Q: The target is an archaeal RNA 2',3'-cyclic phosphodiesterase: MRLFVAVDLPENAKGYCQDLQMHISHGKFSLAKGFHITLKFLGEVDEDKSCKIVDRLKKITAQKFEATTGRIGFFPNESHARVVWIASGPESRYEALHLDVENCLRGMFPKDDFVPHITLARVKFIDDKEMFRSSLEKAELRSIAFPVDRIFLKQSNLTPDGPEYRDLAEFALQ

The starting design is a 75-residue minibinder: MKLTKEQREKLLKLFKELRKIAKENASSEEYLAAAMKIFELADEFGNPDDEEIDLIMMEIYEILEENIAHFIRRR

In silico complex, binder last:
Amino acid sequence: MRLFVAVDLPENAKGYCQDLQMHISHGKFSLAKGFHITLKFLGEVDEDKSCKIVDRLKKITAQKFEATTGRIGFFPNESHARVVWIASGPESRYEALHLDVENCLRGMFPKDDFVPHITLARVKFIDDKEMFRSSLEKAELRSIAFPVDRIFLKQSNLTPDGPEYRDLAEFALQ
Amino acid sequence: MKLTKEQREKLLKLFKELRKIAKENASSEEYLAAAMKIFELADEFGNPDDEEIDLIMMEIYEILEENIAHFIRRR
Repeated sequence: MRLFVAVDLPENAKGYCQDLQMHISHGKFSLAKGFHITLKFLGEVDEDKSCKIVDRLKKITAQKFEATTGRIGFFPNESHARVVWIASGPESRYEALHLDVENCLRGMFPKDDFVPHITLARVKFIDDKEMFRSSLEKAELRSIAFPVDRIFLKQSNLTPDGPEYRDLAEFALQ
Repeated sequence: MKLTKEQREKLLKLFKELRKIAKENASSEEYLAAAMKIFELADEFGNPDDEEIDLIMMEIYEILEENIAHFIRRR
């Protein structure tokens, strides 16, 4: 099972992400169908290790907080975009949450770099780079507030049209 | 649009090499560079609709998304 730990977006923030996706055009894209912030990738995990991960994550003590959406980003860069994403802050609160997840899973996985982001689309190709940029520049960027009050252990299953996700466990923050 | 047999073999060979890079824990930069060559070759071939290739491409995107933080943090 390919597993990861994430924060889900509630309906108001999902709606905003969907509105932004309407400005991703002049190419062929795999638009994200669900929206989340990945806190830690766990990779391929068997059932026994999955059960241990659940037991470890029950010990989460991170405090809940209010998050906001931020700027549009591109990976690896705007000129060669393969992923279109948006930022989420406050970065210091997300970092504290990420570190608590790593602490819960101490000794099971390597430490990773972390930047809070929400994937909007994966780029198959862009027909017209100038029109792609100008369409996104027309998007009305908003700072949408939402609660970060729980985390999920999720499974990823790849399909030709994009990944599909399944929630395996849920953990409330304090 | 369809891939020729030769075009498909070239893409699958590059995917095999990319999976080896991922398994050997090569640097994020090395993985990204190899992945970008695959994207460029697929573009040269006209970005055909092909379910097997599309599925493999989603494997690449999952790994690239895992590495977004590495590239952002290093600046």

Where do they meet?

A: The binder's third helix lies across the target's strands and neighbouring loops, assisted by its second helix and the connecting loop. The site mixes basic residues (R2, R82, R122, K124) with nonpolar ones (F75, W85, F125, L158). All structures and outcomes here are computed, not measured.

Q: Mutated residues are the binder's, and their partners the target's. What about L32E/F39W/M58H? L32 rests on F75 and P76, F39 on R82, and M58 on G162.

A: It underperforms the start in silico and is dropped. W39 keeps R82, and H58 hydrogen-bonds to R122 and the P160 and G162 backbones. E32 leaves F75, and that lost nonpolar contact may outweigh the gains.

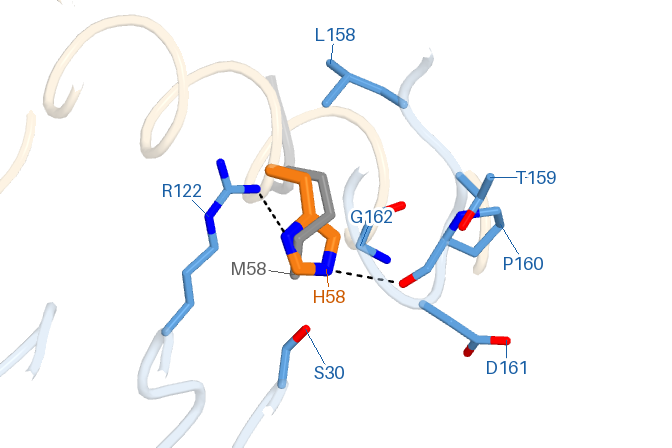
M58H near target R122, P160 and G162, with the old side chain gray, the new orange and the target blue. Only one of the repeated predictions is pictured each time, with dashes for its possible hydrogen bonds; the text follows the consensus of the predictions, so the two can differ.

Q: And A69G/R74N, in helix 3? A69 sits against D113, F114 and V115; R74 has no lasting partner.

A: The modelled interface improves, making this the best design so far. G69 only grazes that loop, and N74 grazes D113. These contacts don't explain the gain.

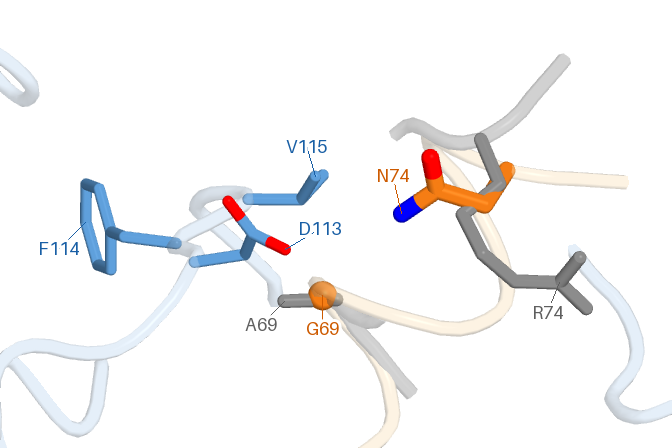
A69G/R74N beside target D113, F114 and V115.

Q: Building on that, L32N/L64I/I72E? L32 and L64 touch F75; I72 touches W85 and V115.

A: A much weaker binder is expected. Those contacts persist and E72 pairs with target R71, but polar groups probably suit these nonpolar surfaces poorly.

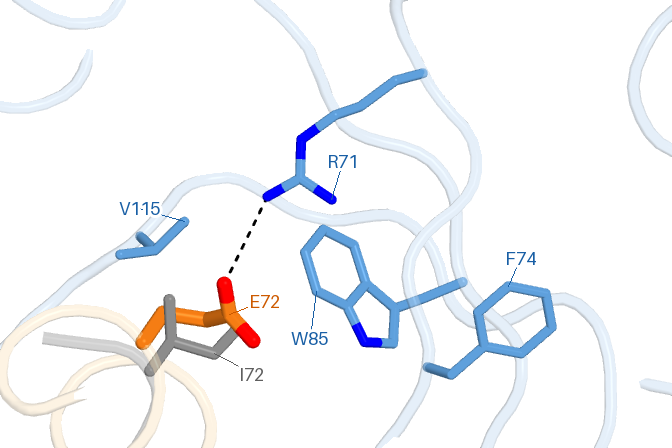
I72E with target R71, W85 and V115.

Q: What of L18I/N47L/Y61F? L18, in helix 1, has no steady partner, and loop residue N47 touches F125. Y61, in helix 3, lies against R82 and R122 and hydrogen-bonds to the V123 backbone.

A: This candidate outperforms in silico and becomes the best design so far, retaining A69G/R74N. I18 stays clear of the target, L47 meets F125, and F61 trades the hydrogen bond for added packing on V123 and K124. Binder D43 gains F125 and a hydrogen bond to the I126 backbone. Better nonpolar packing may be responsible, though no mutation is isolated.

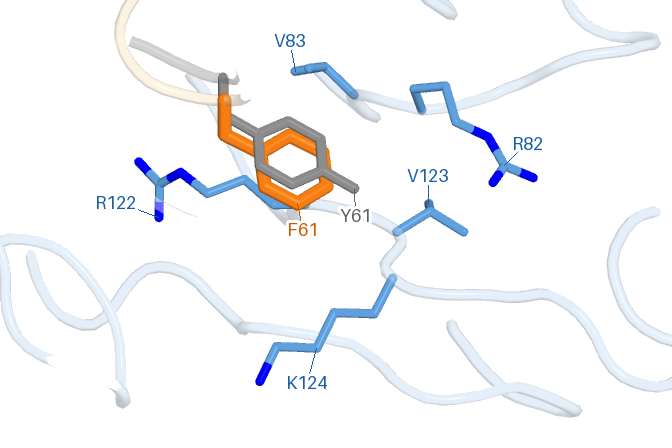
Y61F among target R82, R122, V123 and K124.

Q: From there, F39E/F61Y? Both rings touch R82, and F61 also R122, V123 and K124.

A: The modelled interface deteriorates sharply. E39 turns to H80 and K129, while Y61 regains the backbone bond but loses K124. Binder M36 and D43 also let go of R82, suggesting that helix 2 loses its footing.

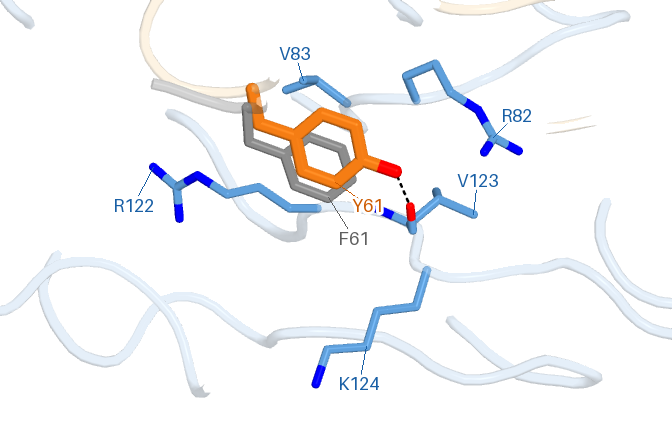
F61Y among target R82, R122, V123 and K124.

Q: How does F39I/L47H/I68M fare? The old residues touch R82, F125 and F75, respectively.

A: It underperforms badly in silico. All keep those partners, and M68 adds V83, W85 and H117. However, binder D43 loses I126 and D49 its salt bridge to K28, so the region around the binder's loop may be disturbed.

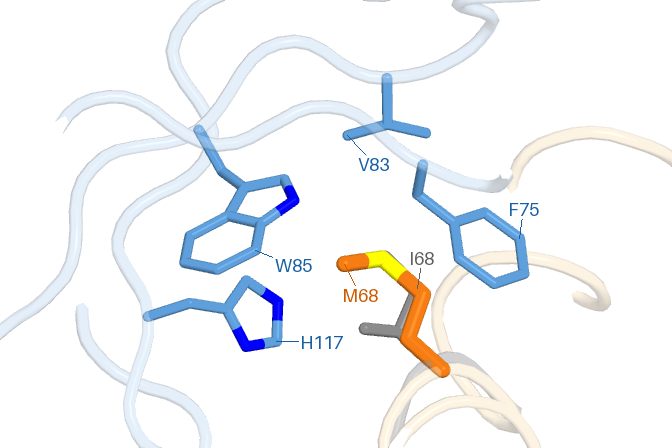
I68M with target F75, V83, W85 and H117.

Q: Consider L55W/I68R, in helix 3. L55 lies on L158 and T159, and I68 on F75.

A: Expect a far weaker binder. It docks differently, with W55 near F41, D112 and F114 and R68 lacking a steady partner. The original pose may not accommodate the added bulk or charge.

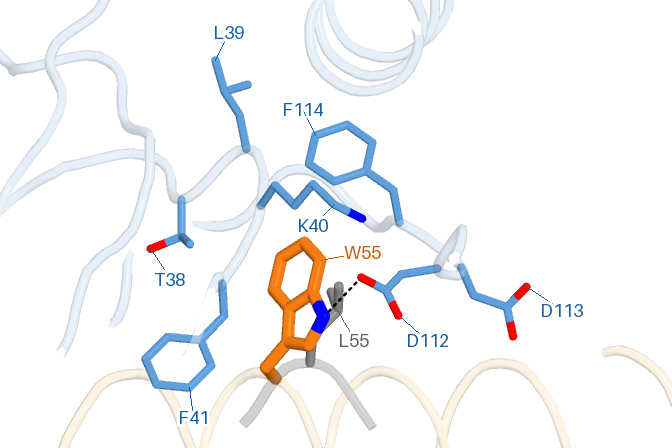
L55W near target F41, D112 and F114, with the old binder overlaid on the new pose.

Q: L32E/E59M? L32, in helix 2, touches F75; E59, in helix 3, touches L158.

A: The modelled interface deteriorates greatly. M59 keeps L158, but E32 again abandons F75, only brushing P76 and N77. A carboxylate probably cannot replace leucine against that ring.

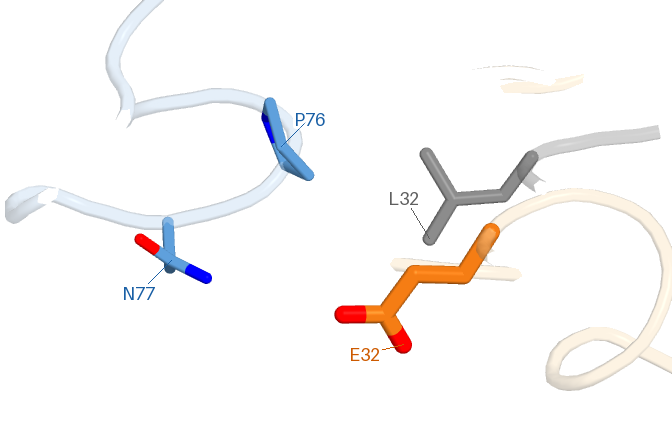
L32E near target P76 and N77, with the old binder overlaid on the new pose.

Q: What about A42L/G46A? A42, in helix 2, skims K124 and F125; G46, in the loop, skims F125.

A: In silico, it underperforms by a wide margin. Neither replacement holds a contact, and binder D43 loses F125 and I126. Small residues may be what lets this corner approach the target.

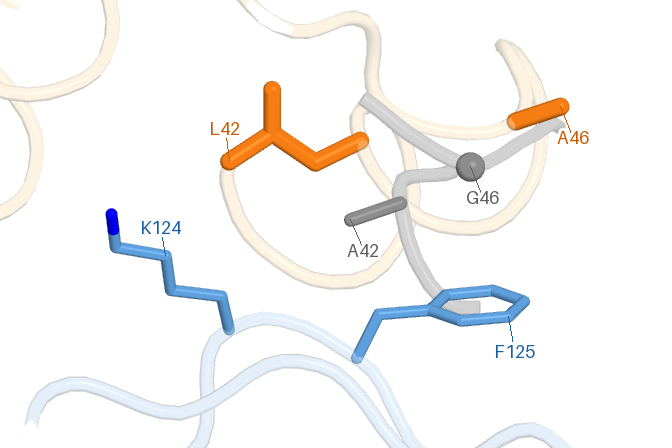
A42L/G46A near target K124 and F125.

Q: And L47F/E51Q/E66R? L47 touches F125 and E51 touches P160. E66 rests on F41 and forms a salt bridge with R2.

A: This is expected to be a much weaker binder. Q51 keeps P160, but F47 shifts to K124. R66 retains only F41, and its positive charge plausibly repels R2.

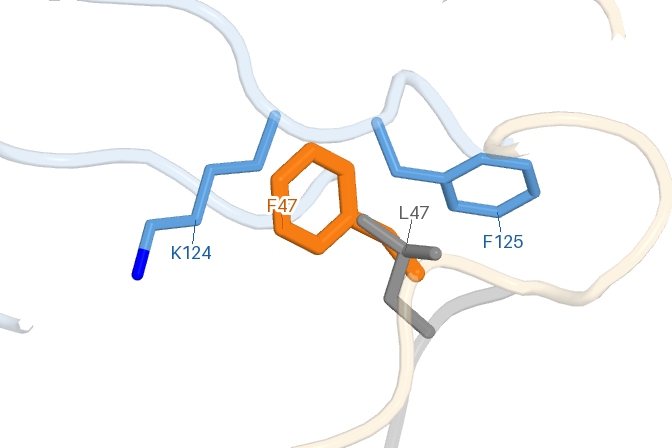
L47F near target K124 and F125.

Q: How about L47E/I68F, where the old residues meet F125 and F75, respectively?

A: The modelled interface suffers heavily. F68 adds W85, V115 and H117, yet E47 leaves F125 to pair with K28. Binder D49 loses K28 and D54 loses K124, so the new salt bridge may come at the expense of existing ones.

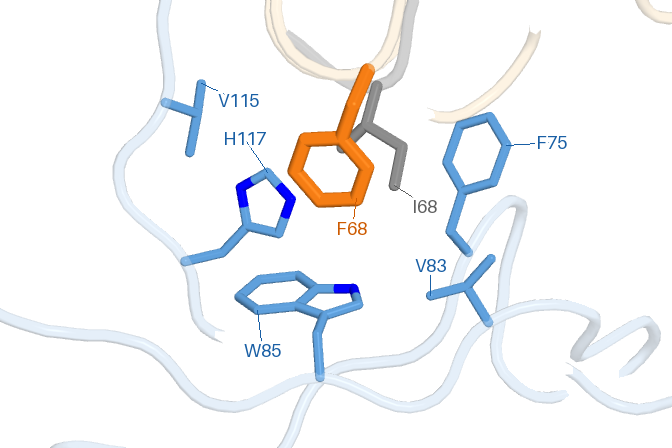
I68F with target F75, W85, V115 and H117.

Q: D43E/E66Q? D43, in helix 2, pairs with R82, touches F125 and bonds to the I126 backbone. E66 meets R2 and F41.

A: It strongly underperforms in silico. The longer E43 keeps R82 and F125 but misses I126, and neutral Q66 loses the R2 salt bridge. Both reach and charge may matter.

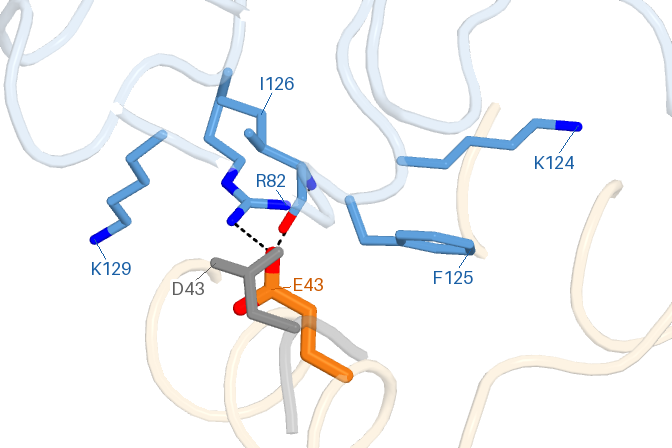
D43E with target R82, F125 and I126.

Q: What happens with E62A/E65Y, in helix 3? E62 pairs with R2 and touches L158; E65 pairs with R122 and hydrogen-bonds to T119.

A: A far weaker binder is expected. The pose changes, leaving A62 against D113 and Y65 without a lasting partner. These acids probably help align the helix on the arginines.

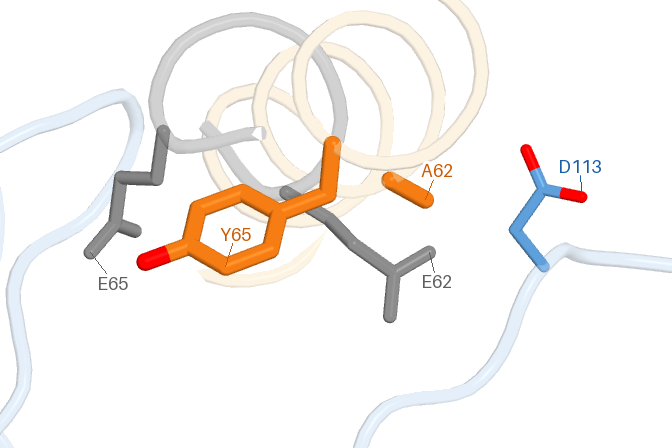
E62A/E65Y and target D113, with the old binder overlaid on the new pose.

Q: And A42Y/F61D? A42 skims K124 and F125, while F61 lies against R82, R122, V123 and K124.

A: The modelled interface deteriorates severely. Y42 merely brushes K124. D61 keeps only R82, forming a salt bridge as binder D43 loses its own. A charge pair seems a poor substitute for the ring's broad packing.

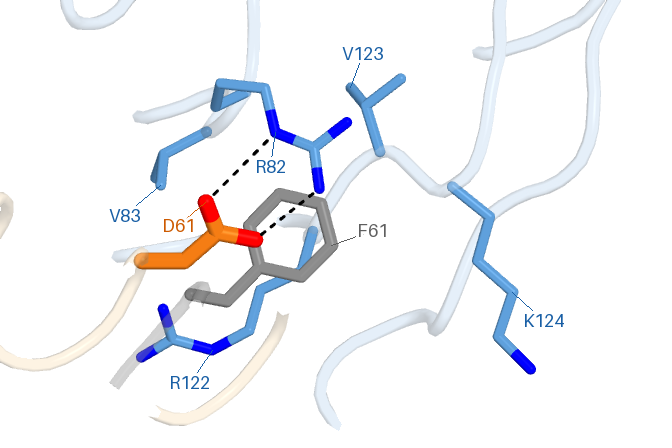
F61D near target R82, R122, V123 and K124.

Q: E51R/F61W/E66L? E51 touches P160, F61 meets R82 and R122 through K124, and E66 meets R2 and F41.

A: This candidate substantially underperforms in silico. R51 pairs with D161, W61 bonds to the R82 backbone, and L66 touches T38 and F41. Losing the R2 pairing, along with binder D43's bond to I126, may cost more than these contacts supply.

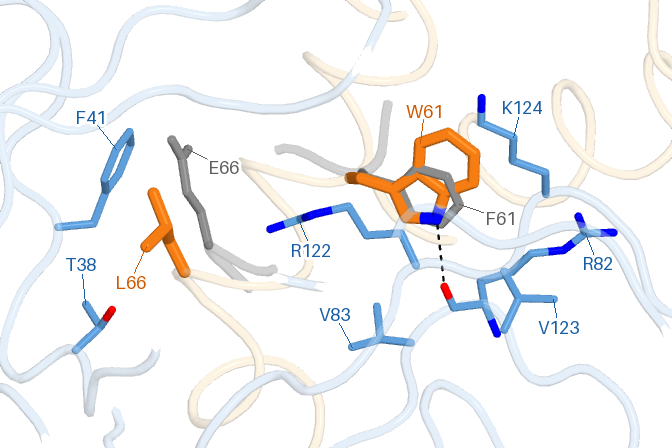
F61W/E66L with target T38, F41, R82 and R122.

Q: What about F61Y/E65A? Both old residues touch R122; F61 also meets R82, V123 and K124, and E65 bonds to T119.

A: It is expected to be a considerably weaker binder. Y61 again bonds to the V123 backbone and loses K124. A65 touches V83 and bonds to H117 through its backbone, but cannot engage R122 and T119 as the acid does, a likely cost.

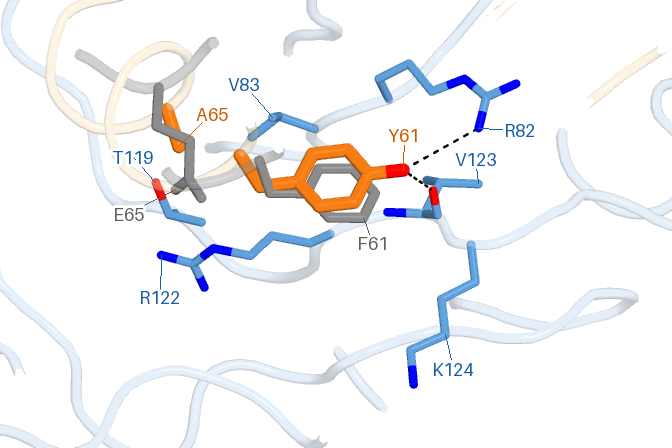
F61Y/E65A with target T119, R122, V123 and K124.

Q: And M36F/E59F? M36, in helix 2, touches P76, H80 and R82; E59 touches L158.

A: The modelled interface deteriorates steeply. F36 loses H80, while F59 keeps L158. So small a change in contacts doesn't explain the drop.

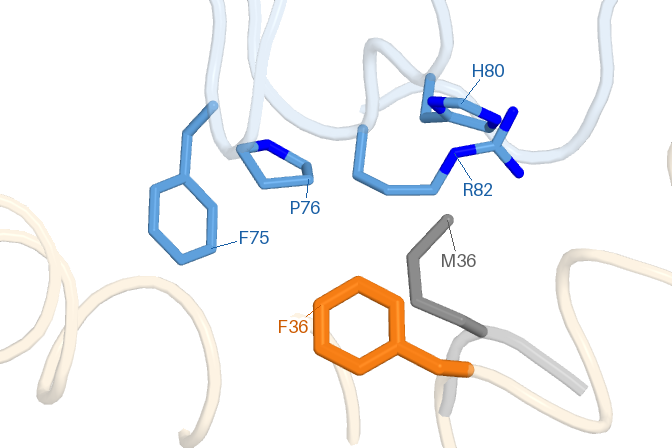
M36F with target P76, H80 and R82.

Q: Which design comes out best overall?

A: The one carrying L18I/N47L/Y61F/A69G/R74N, expected to be a far stronger binder than the start: MKLTKEQREKLLKLFKEIRKIAKENASSEEYLAAAMKIFELADEFGLPDDEEIDLIMMEIFEILEENIGHFIRNR

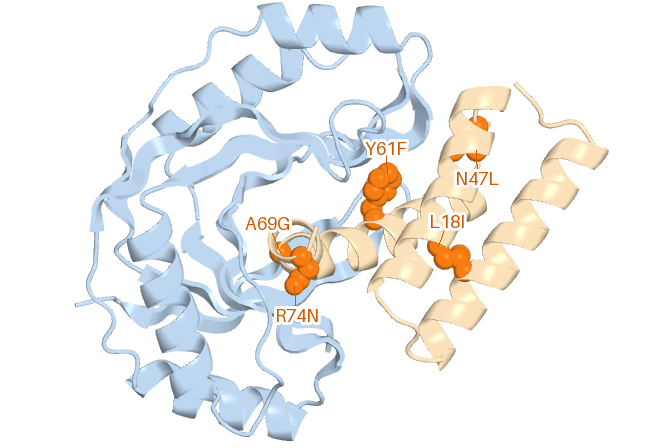
The final complex, target pale blue and binder pale orange, with side chains changed from the start as orange spheres.

Q: What does this target want from a binder?

A: Mutations come in groups, so each preference is an inference. The predictions favor binder acids facing the target's basic residues: E62 and E66 at R2, E65 at R122, D49 at K28, D54 at K124, and the short D43 at R82, where it also reaches the I126 backbone.

They also favor nonpolar side chains of fitting size: binder L32, L64 and I68 on F75, I72 on W85 and V115, M36 and F39 at R82, L47 on F125, L55 on L158, and F61 against R82, R122, V123 and K124.

They argue against enlarging binder positions 42 and 46, putting charges on the nonpolar patches, removing the acids that face arginines, and gaining new contacts at the cost of established ones.